The surface this antibody Fv covers on beta-L-arabinobiosidase (hypBA2), from Bifidobacterium longum subsp. longum, is a patch of beta strands and adjoining loops that mixes charged, polar and aromatic side chains. All structures and binding effects described here are computed predictions, not measurements.

Target sequence: TNVDSASKSTTNVAKDADVTGTTYAEKDTNYPAKNAVDGKTVMESFWGTKGSENKTDTLNIKFKDGKQKIDDIRLYFYQSSSSQTISGYAEPANYKLEYQKDDGTWAPIADQVRTPNYAGANYNRIQFTPVETTTIRVTFTPQAGMAVGVKEIEAYNT

Starting Fv: VH: QVQLVQSGAEVKKPGASVKVSCKAFGYTFTGHYLHWVRQAPGQGLEWVGWINPNSGDTNYAQKFQGRVTMTRDTSISTAYMELSRLRSDDTAVYYCARVRWGYDAFDIWGQGTMVTVSS VL: DIQMTQSPSSVSASVGDRVTIACRASQSISSYLNWYQQRPGKAPQLLIYAASSLQSGVPSRFSGSGSGTDFTLTINSLQPEDFATYYCQQSYWTPWTFGGGTKLEIK

Predicted complex (target, then binder):
Amino acid sequence: TNVDSASKSTTNVAKDADVTGTTYAEKDTNYPAKNAVDGKTVMESFWGTKGSENKTDTLNIKFKDGKQKIDDIRLYFYQSSSSQTISGYAEPANYKLEYQKDDGTWAPIADQVRTPNYAGANYNRIQFTPVETTTIRVTFTPQAGMAVGVKEIEAYNT
Amino acid sequence: QVQLVQSGAEVKKPGASVKVSCKAFGYTFTGHYLHWVRQAPGQGLEWVGWINPNSGDTNYAQKFQGRVTMTRDTSISTAYMELSRLRSDDTAVYYCARVRWGYDAFDIWGQGTMVTVSS
Amino acid sequence: DIQMTQSPSSVSASVGDRVTIACRASQSISSYLNWYQQRPGKAPQLLIYAASSLQSGVPSRFSGSGSGTDFTLTINSLQPEDFATYYCQQSYWTPWTFGGGTKLEIK
């Protein structure tokens, strides 16, 4: 949860972000992209890619308050279990983090320290050399035969 | 120092298999994906696939699917690539390379292992 | 698969010259473009990552630029040790793919 980072009084700048430009879930799903930025990490509130025919899908996060300095991203994944009614979800095989530069082009976020360094089943913390940007995006490669569910993405300046 | 040390050169007949090893030194072996890249004599670089040493998960280029197997032994920080049903166009130097997360580049390369396939 | 087209395939230049090498992706790879140097008989070595970021220990005469599909490696004021083969490589989508290489030779 984002509670464990609150010791610095840092605001989650991704909360309620504009998710327009997200590649799949905006069309027609019970698990729309806005669920990834609603401040909830509960299992039933996630952006889901089930049914997507894309090889990857991208979650686009435009900060509501404009340009922000960030150095810390938290990703929370949904995974299905045999006891749940929502099937076919697992953490991604890989994810790529990018920020938008002032000239509108995209760059990878450099010098990342990931905890865990592979995609973890639920919580993932990514720390990096600070960037200033209005927009981040994350591109997910799913595991074979699975879809990706993102319960929340958070961004901080810690 | 951080390095990857590969097994020695191999000469094989067509139809045989080869298993190349790649031992990691100076970093947490399970913390980085390892990739295999090959280079035929006088030619460019060709990606073979990757292994996640933590989980054992793999991903292979379609060209090698069904002939390549990548494994690892975490107790000795060593990755392996086995290529079966060898043919003359498999003659190449095979490199292992470490990927650093974030910028997804090969920041450490093994010295290479020459595999020669000849009748 | 993302094809990487590198040009020229070879270039002949003198010490002190400025050389540029182009690399084009068949589709956008954002800035997931890396450059490697390979001296004869040696493994490749990382020069540039993320299109424009210089790897630690690489001389500042090397620079990279570009995003999307069109990328450039520039070597300012060539030195004798720079005569090698250079490869671009995309890391956006598997299979990761390399350009065909540019052999830089002494004139």

Numbering is sequential along each chain rather than by an antibody scheme. Binder residues are marked heavy or light, and unmarked residues belong to the target.

## Candidate 1

Heavy N52K + N54V replaces two CDR-H2 asparagines, whose contacts are unknown because the starting Fv cannot be placed reliably. Predicted affinity increases, and this becomes the current lead. Both new side chains rest against Y118, suggesting that its ring welcomes their nonpolar carbons.

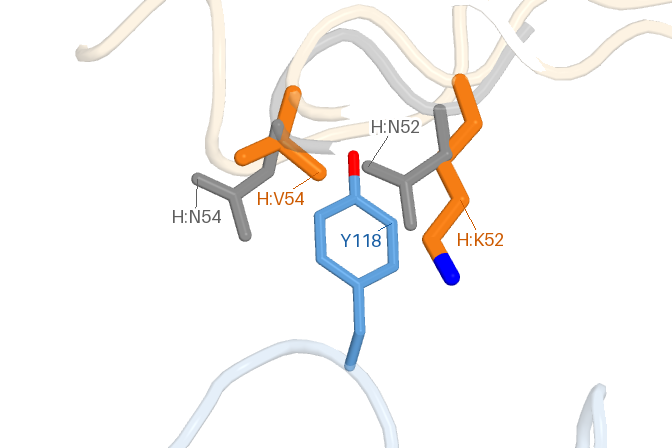
Heavy N52K + N54V beside Y118, with old side chains gray, new ones orange and target residues blue. In every panel, a dashed line is a polar contact in that particular model; a bond that most other predictions lack is treated as absent in the text.

## Candidate 2

Heavy K52N + V54D + light W93Y changes both of those Y118 partners and a CDR-L3 tryptophan lying against K55 and T56. With this set, the binder is predicted probably to underperform the current lead, which stays. No dependable binding mode emerges, so contacts cannot explain the result.

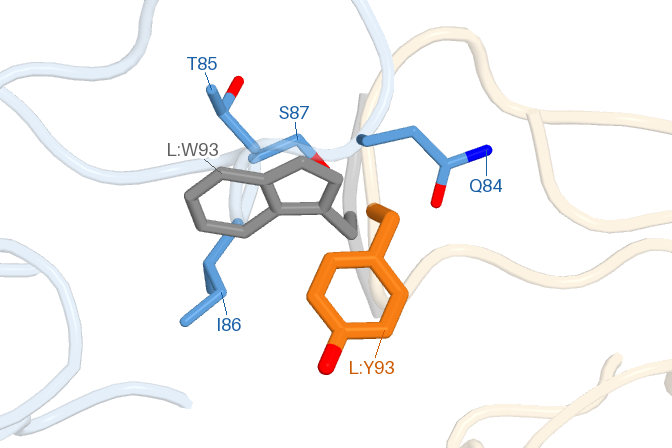
Light W93Y near Q84, T85 and I86, with the old binder laid onto the new pose.

## Candidate 3

Heavy G31Q + H32A + light S30H alters three hydrogen-bonding residues: the heavy pair bond through their backbones to N117 and Y118 respectively, and the serine to E98. The prediction is greatly reduced binding, and the set is dropped. The Fv's placement becomes uncertain, perhaps because the larger glutamine and histidine crowd close contacts.

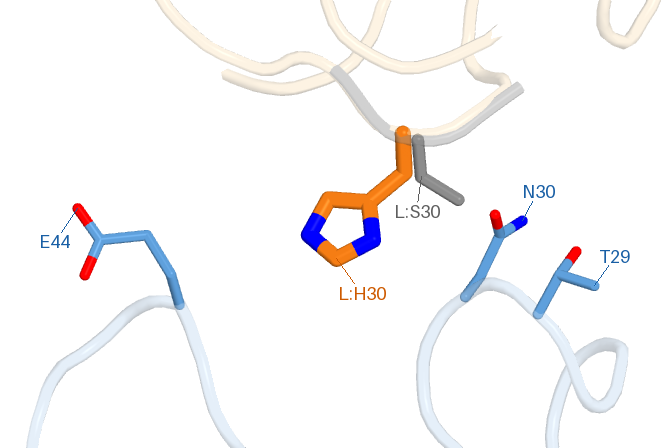
Light S30H near T29, N30 and E44, with the old binder superposed on the new pose.

## Candidate 4

Heavy K52N + V54Y + light W93Y revisits the pair on Y118 and the tryptophan on K55 and T56. By the model's reckoning, this is a stronger binder, and it becomes the current lead.

Heavy Y54 packs against Y118, heavy N52 only grazes it, and light Y93 keeps the tryptophan's partners. Y118 loses its hydrogen bonds to heavy T30 and H32 and its packing with heavy Y33. Only heavy position 54 distinguishes this design from candidate 2, so tyrosine outdoes aspartate here, plausibly because a ring suits Y118 better than a charge does.

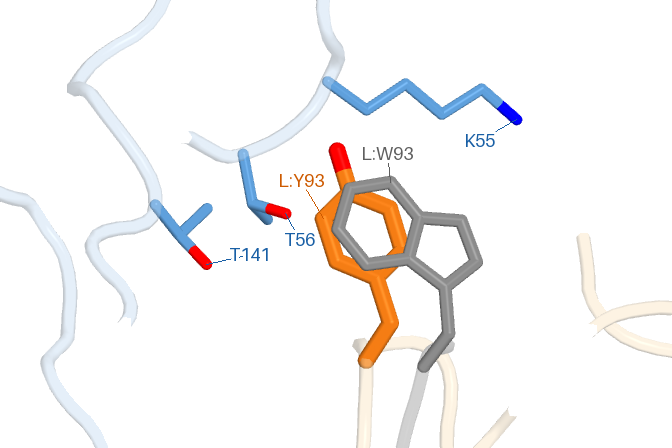
Light W93Y beside K55, T56 and T141.

## Candidate 5

Heavy G31S + W101K + light S91W replaces a glycine brushing N117, a CDR-H3 tryptophan resting on R114, and a serine whose backbone bonds to K96. Computed affinity falls sharply, and the current lead stands. There is no trustworthy complex to inspect, though a lysine near R114 could be repelled.

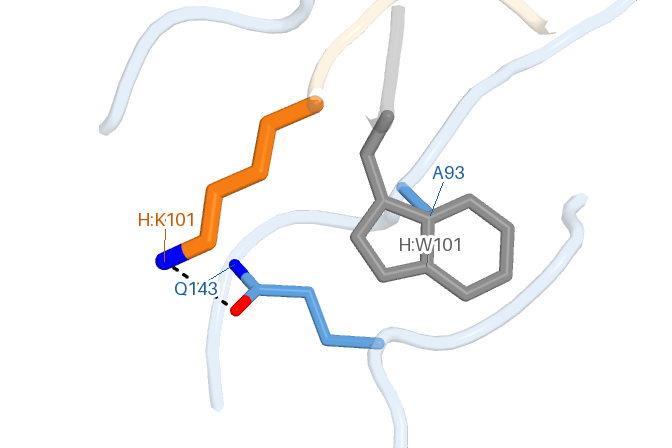
Heavy W101K near A93 and Q143, with the old binder laid onto the new pose.

## Candidate 6

Heavy Y54N + light S53Y removes the ring on Y118 and changes a CDR-L2 serine that has no lasting contact. With this pair, the binder is expected to fall far short of the current lead, which is kept. Its orientation is unresolved, and lost packing on Y118 may contribute.

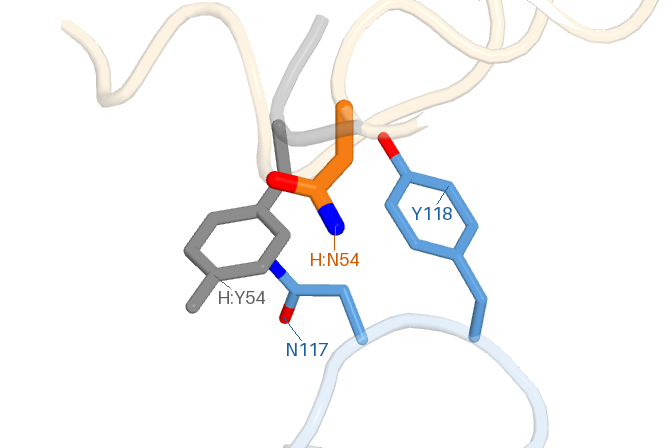
Heavy Y54N near N117 and Y118.

## Candidate 7

Heavy Y54N + light S30N removes the same ring, along with the serine bonded to E98. The predicted result is much weaker binding, so neither substitution is kept. Again no definite arrangement appears. The shared substitution suggests that the current lead depends on heavy Y54, although neither candidate isolates it.

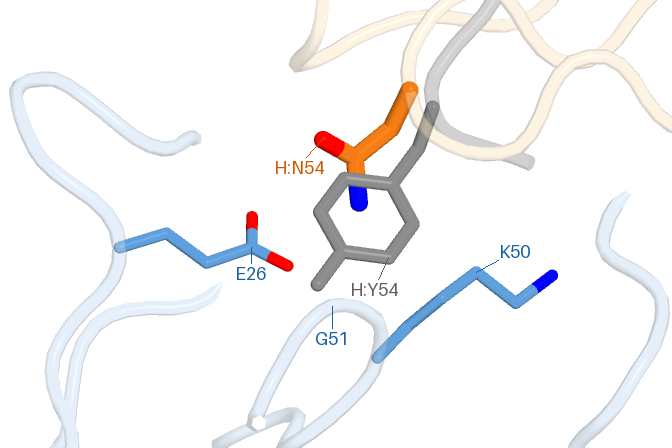
Heavy Y54N near E26, K50 and G51, with the old binder superposed on the new pose.

## Candidate 8

Heavy R100G + W101M + G102L + light S31V + S91W changes three loops. The heavy residues respectively form a salt bridge with D111, rest on R114, and skim P108, I109 and Q112. Light S31 bonds to the W106 backbone, and the light S91 backbone to K96.

The model rates this a far weaker binder, and it is discarded. It has no reliable placement, and with so many contacts disturbed, no single cause can be assigned.

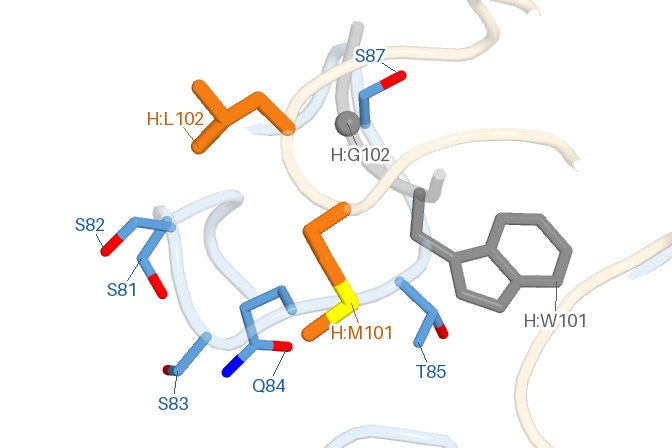
Heavy W101M + G102L near S81 through T85, with the old binder laid onto the new pose.

## Candidate 9

Heavy Y54N + light Q27E + S53R + Y92W + T94Y replaces the ring on Y118 and four light residues. Of those four, only light Y92 touches the target consistently, and faintly, at K96 and T139. Predicted affinity rises, and all five substitutions enter the current lead.

Light E27 forms a salt bridge with K55, light R53 lies against A110, light W92 packs against K96 and T139, and light Y94 just reaches N94. Heavy G102 gains backbone-to-backbone bonds with D111 and Q112, light S31 trades its W106 bond for packing on P108, and heavy W101 leaves R114. Heavy N54 merely grazes Y118, so a broader light-chain grip seems to make up for the missing ring.

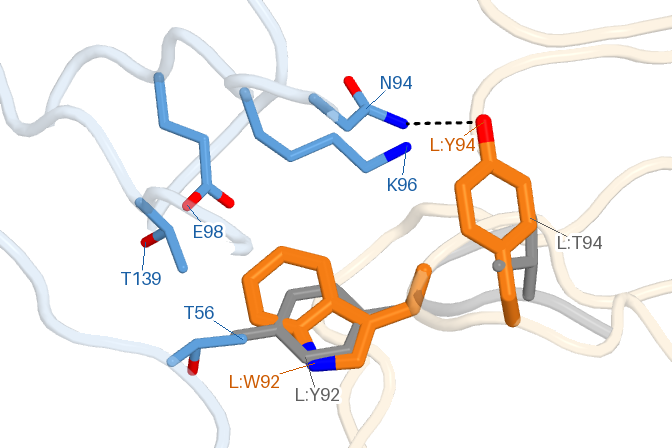
Light Y92W + T94Y beside N94, K96 and T139.

## Candidate 10

Light S31L enlarges the CDR-L1 serine resting on P108. With leucine here, the binder is predicted to trail the current lead badly, so serine stays. No convincing complex forms, and the likely reason is too little room for a branched side chain beside the proline.

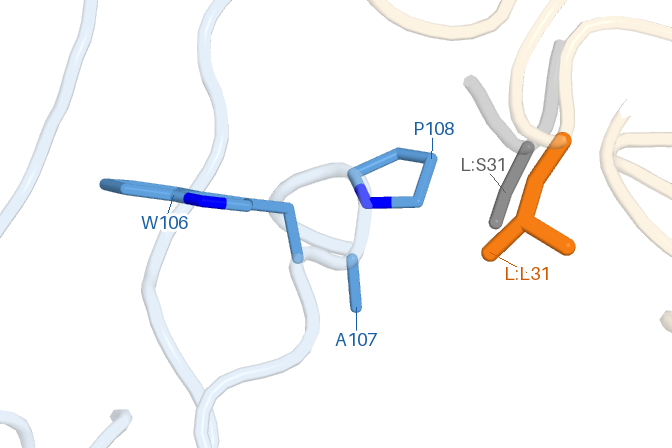
Light S31L near W106, A107 and P108.

## Candidate 11

Heavy R100Y replaces the arginine salt-bridged to D111. The prediction is slightly enhanced binding, making this the current lead. The tyrosine hardly reaches D111, but heavy Y103 gains a bond to that residue's backbone as heavy G102 loses its two backbone bonds. The small gain may reflect a resettling of CDR-H3.

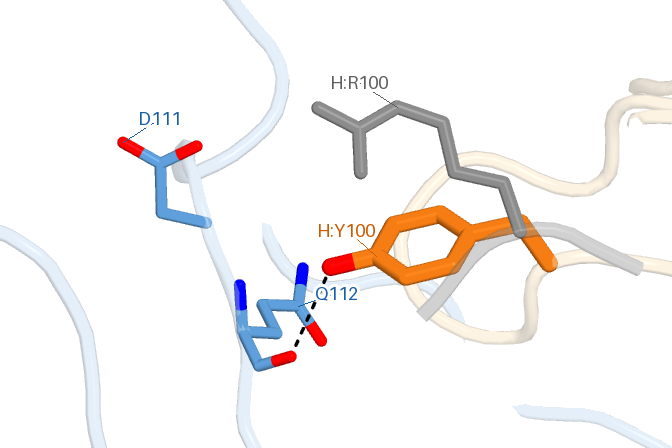
Heavy R100Y beside D111 and Q112.

## Candidate 12

Heavy G102K + light Y32E replaces a glycine skimming Q112 and a tyrosine packed against K96, E98 and P108. As modelled, the variant binds far more weakly, and the current lead remains. Its position is uncertain, but glutamate would plausibly sacrifice the ring's packing while bringing a like charge toward E98.

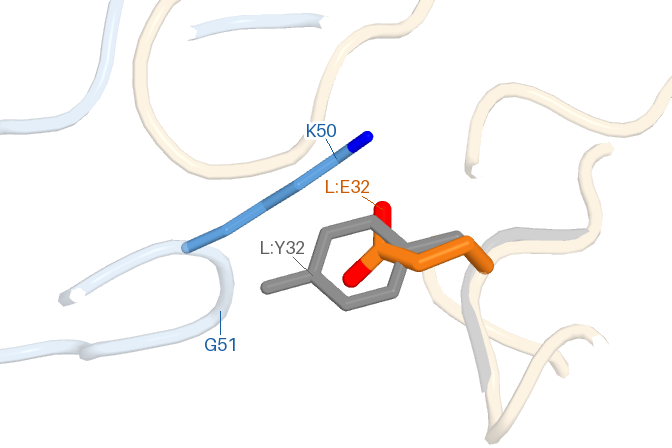
Light Y32E near K50 and G51, with the old binder superposed on the new pose.

## Candidate 13

Heavy G102W changes only the glycine near Q112. Predicted affinity is about maintained, and the substitution is not adopted. The tryptophan covers P108 through Q112, and heavy T30, H32 and N52 gain hydrogen bonds to Y118. Bonds from heavy G31 to N117, heavy N54 to Y118 and heavy Y103 to D111 disappear, so gains and losses may cancel.

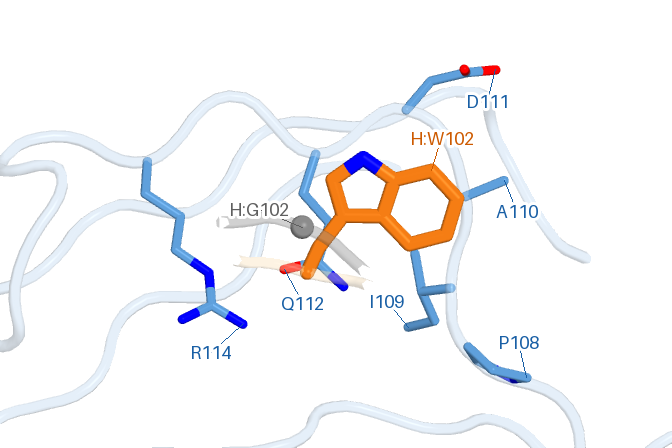
Heavy G102W beside P108 through Q112 and R114.

## Candidate 14

Heavy Y100R + light W96Y restores arginine where tyrosine brushes D111 and replaces a CDR-L3 tryptophan that has no stable partner. With both included, the binder is expected to outbind the current lead, and it takes that place.

Light Y96 and Y94 both hydrogen-bond to N94, heavy Y103 gains a bond to the I109 backbone, and heavy R100 only grazes D111. Light W96Y is the sole difference from candidate 9 and so earns the credit, probably because its hydroxyl can reach the N94 amide.

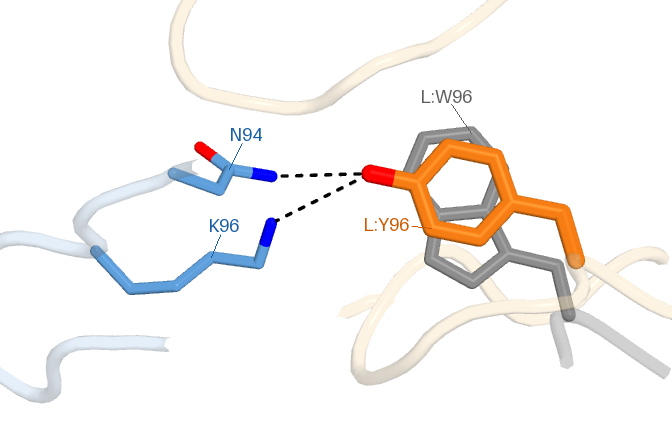
Light W96Y beside N94 and K96.

## Candidate 15

Heavy W101Y + G102S changes a tryptophan now lying against R114, N117 and Y118, and a glycine in faint contact with K96, Q112 and R114. Predicted binding is essentially unchanged, and the current lead is retained.

The tyrosine keeps N117 and Y118, while the serine packs against and bonds to Q112. This may be offset by three losses: the light Y32 bond to the L97 backbone, the light R53 salt bridge with D111, and light Y93 packing on T56.

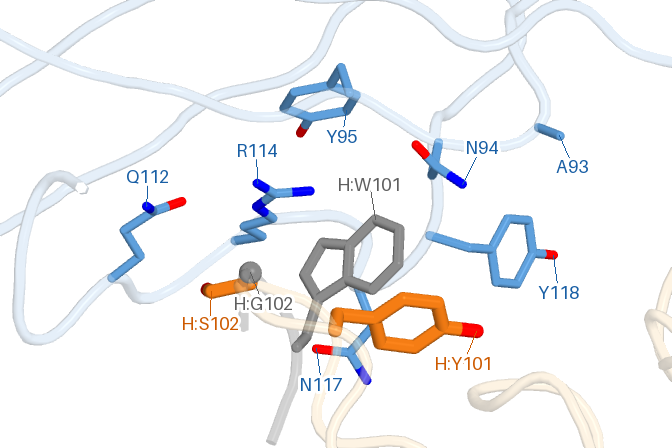
Heavy W101Y + G102S beside Q112, R114, N117 and Y118.

## Candidate 16

Heavy R100P + light Y96W replaces the arginine grazing D111 and a tyrosine bonded to N94. The model finds this probably a weaker binder, and it is set aside. Neither new residue holds a contact, heavy G31 loses its N117 bond, and heavy N54 lets go of Y118. Either the missing hydroxyl or proline's constraint on the loop could be responsible.

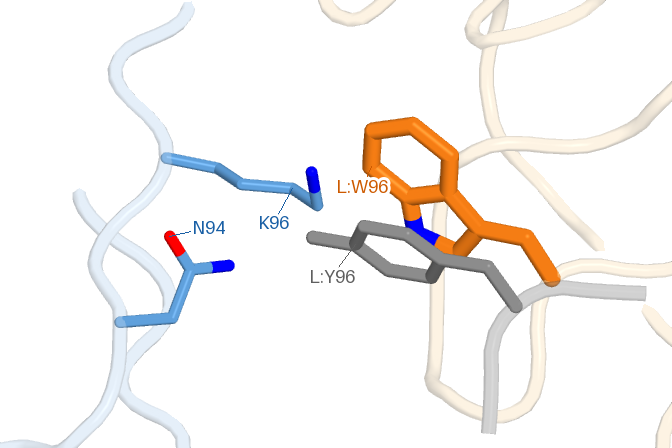
Light Y96W near N94 and K96.

## Candidate 17

Heavy Y33A + W101Y shrinks a CDR-H1 tyrosine brushing A93 and Y118, and the tryptophan on R114, N117 and Y118. Computed affinity increases, and this becomes the current lead.

Heavy Y101 packs against N117 and Y118, heavy A33 grazes Y118, and the heavy T30 backbone regains its bond to Y118. Smaller side chains may let the loops settle around that ring, though neither substitution is tested alone.

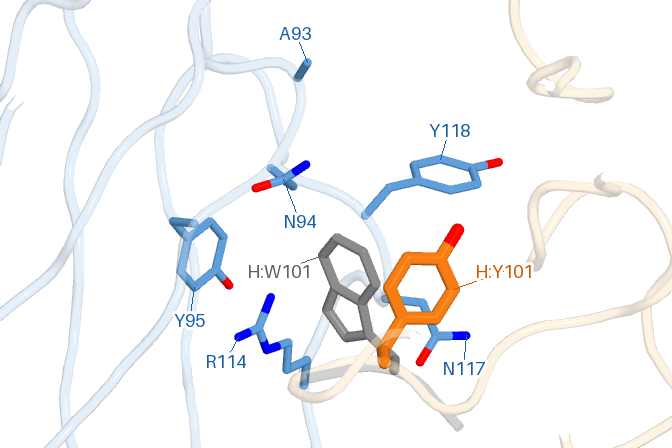
Heavy W101Y beside R114, N117 and Y118.

## What the target wants

Candidate 17 is the best design overall and is predicted to bind far better than the start. It carries heavy Y33A + W101Y and light Q27E + S53R + Y92W + W93Y + T94Y + W96Y.

Final Fv: VH: QVQLVQSGAEVKKPGASVKVSCKAFGYTFTGHALHWVRQAPGQGLEWVGWINPNSGDTNYAQKFQGRVTMTRDTSISTAYMELSRLRSDDTAVYYCARVRYGYDAFDIWGQGTMVTVSS VL: DIQMTQSPSSVSASVGDRVTIACRASESISSYLNWYQQRPGKAPQLLIYAASRLQSGVPSRFSGSGSGTDFTLTINSLQPEDFATYYCQQSWYYPYTFGGGTKLEIK

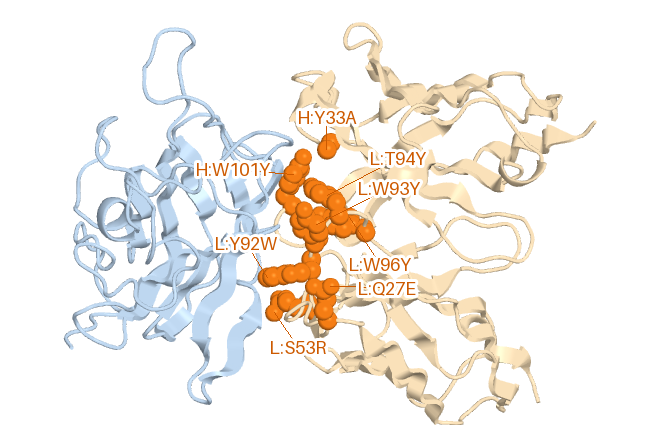
The final complex, with the target pale blue, the binder pale orange and side chains that differ from the start as orange spheres.

The predictions favor a broad aromatic face on the light chain. Light Y32 covers K96, E98 and P108, light W92 covers K96 and T139, and light Y93 covers K55, T56 and T141. Tyrosines at light positions 94 and 96 offer hydroxyls to N94, although only the former's bond appears in the final complex. Around these rings, small serines at light positions 30 and 31 meet E98 and P108, the light S91 backbone bonds to K96, and light R53 pairs with D111.

On the heavy chain, they favor a ring at position 101 against N117 and Y118, supported by heavy N52 and by hydrogen bonds from heavy T30, G31 and H32. Heavy Y103 bonds to the backbone of I109, D111 and Q112. A ring at heavy position 54 helps early but appears dispensable once the light chain grips more widely.

The predictions argue most directly against bulk at light position 31. Less certainly, since these come with other substitutions, they disfavor charge in place of the rings at heavy 101 and light 32, tryptophan at light 91, and larger residues at light 30. Extra contact alone, as from tryptophan at heavy 102, brings no predicted gain.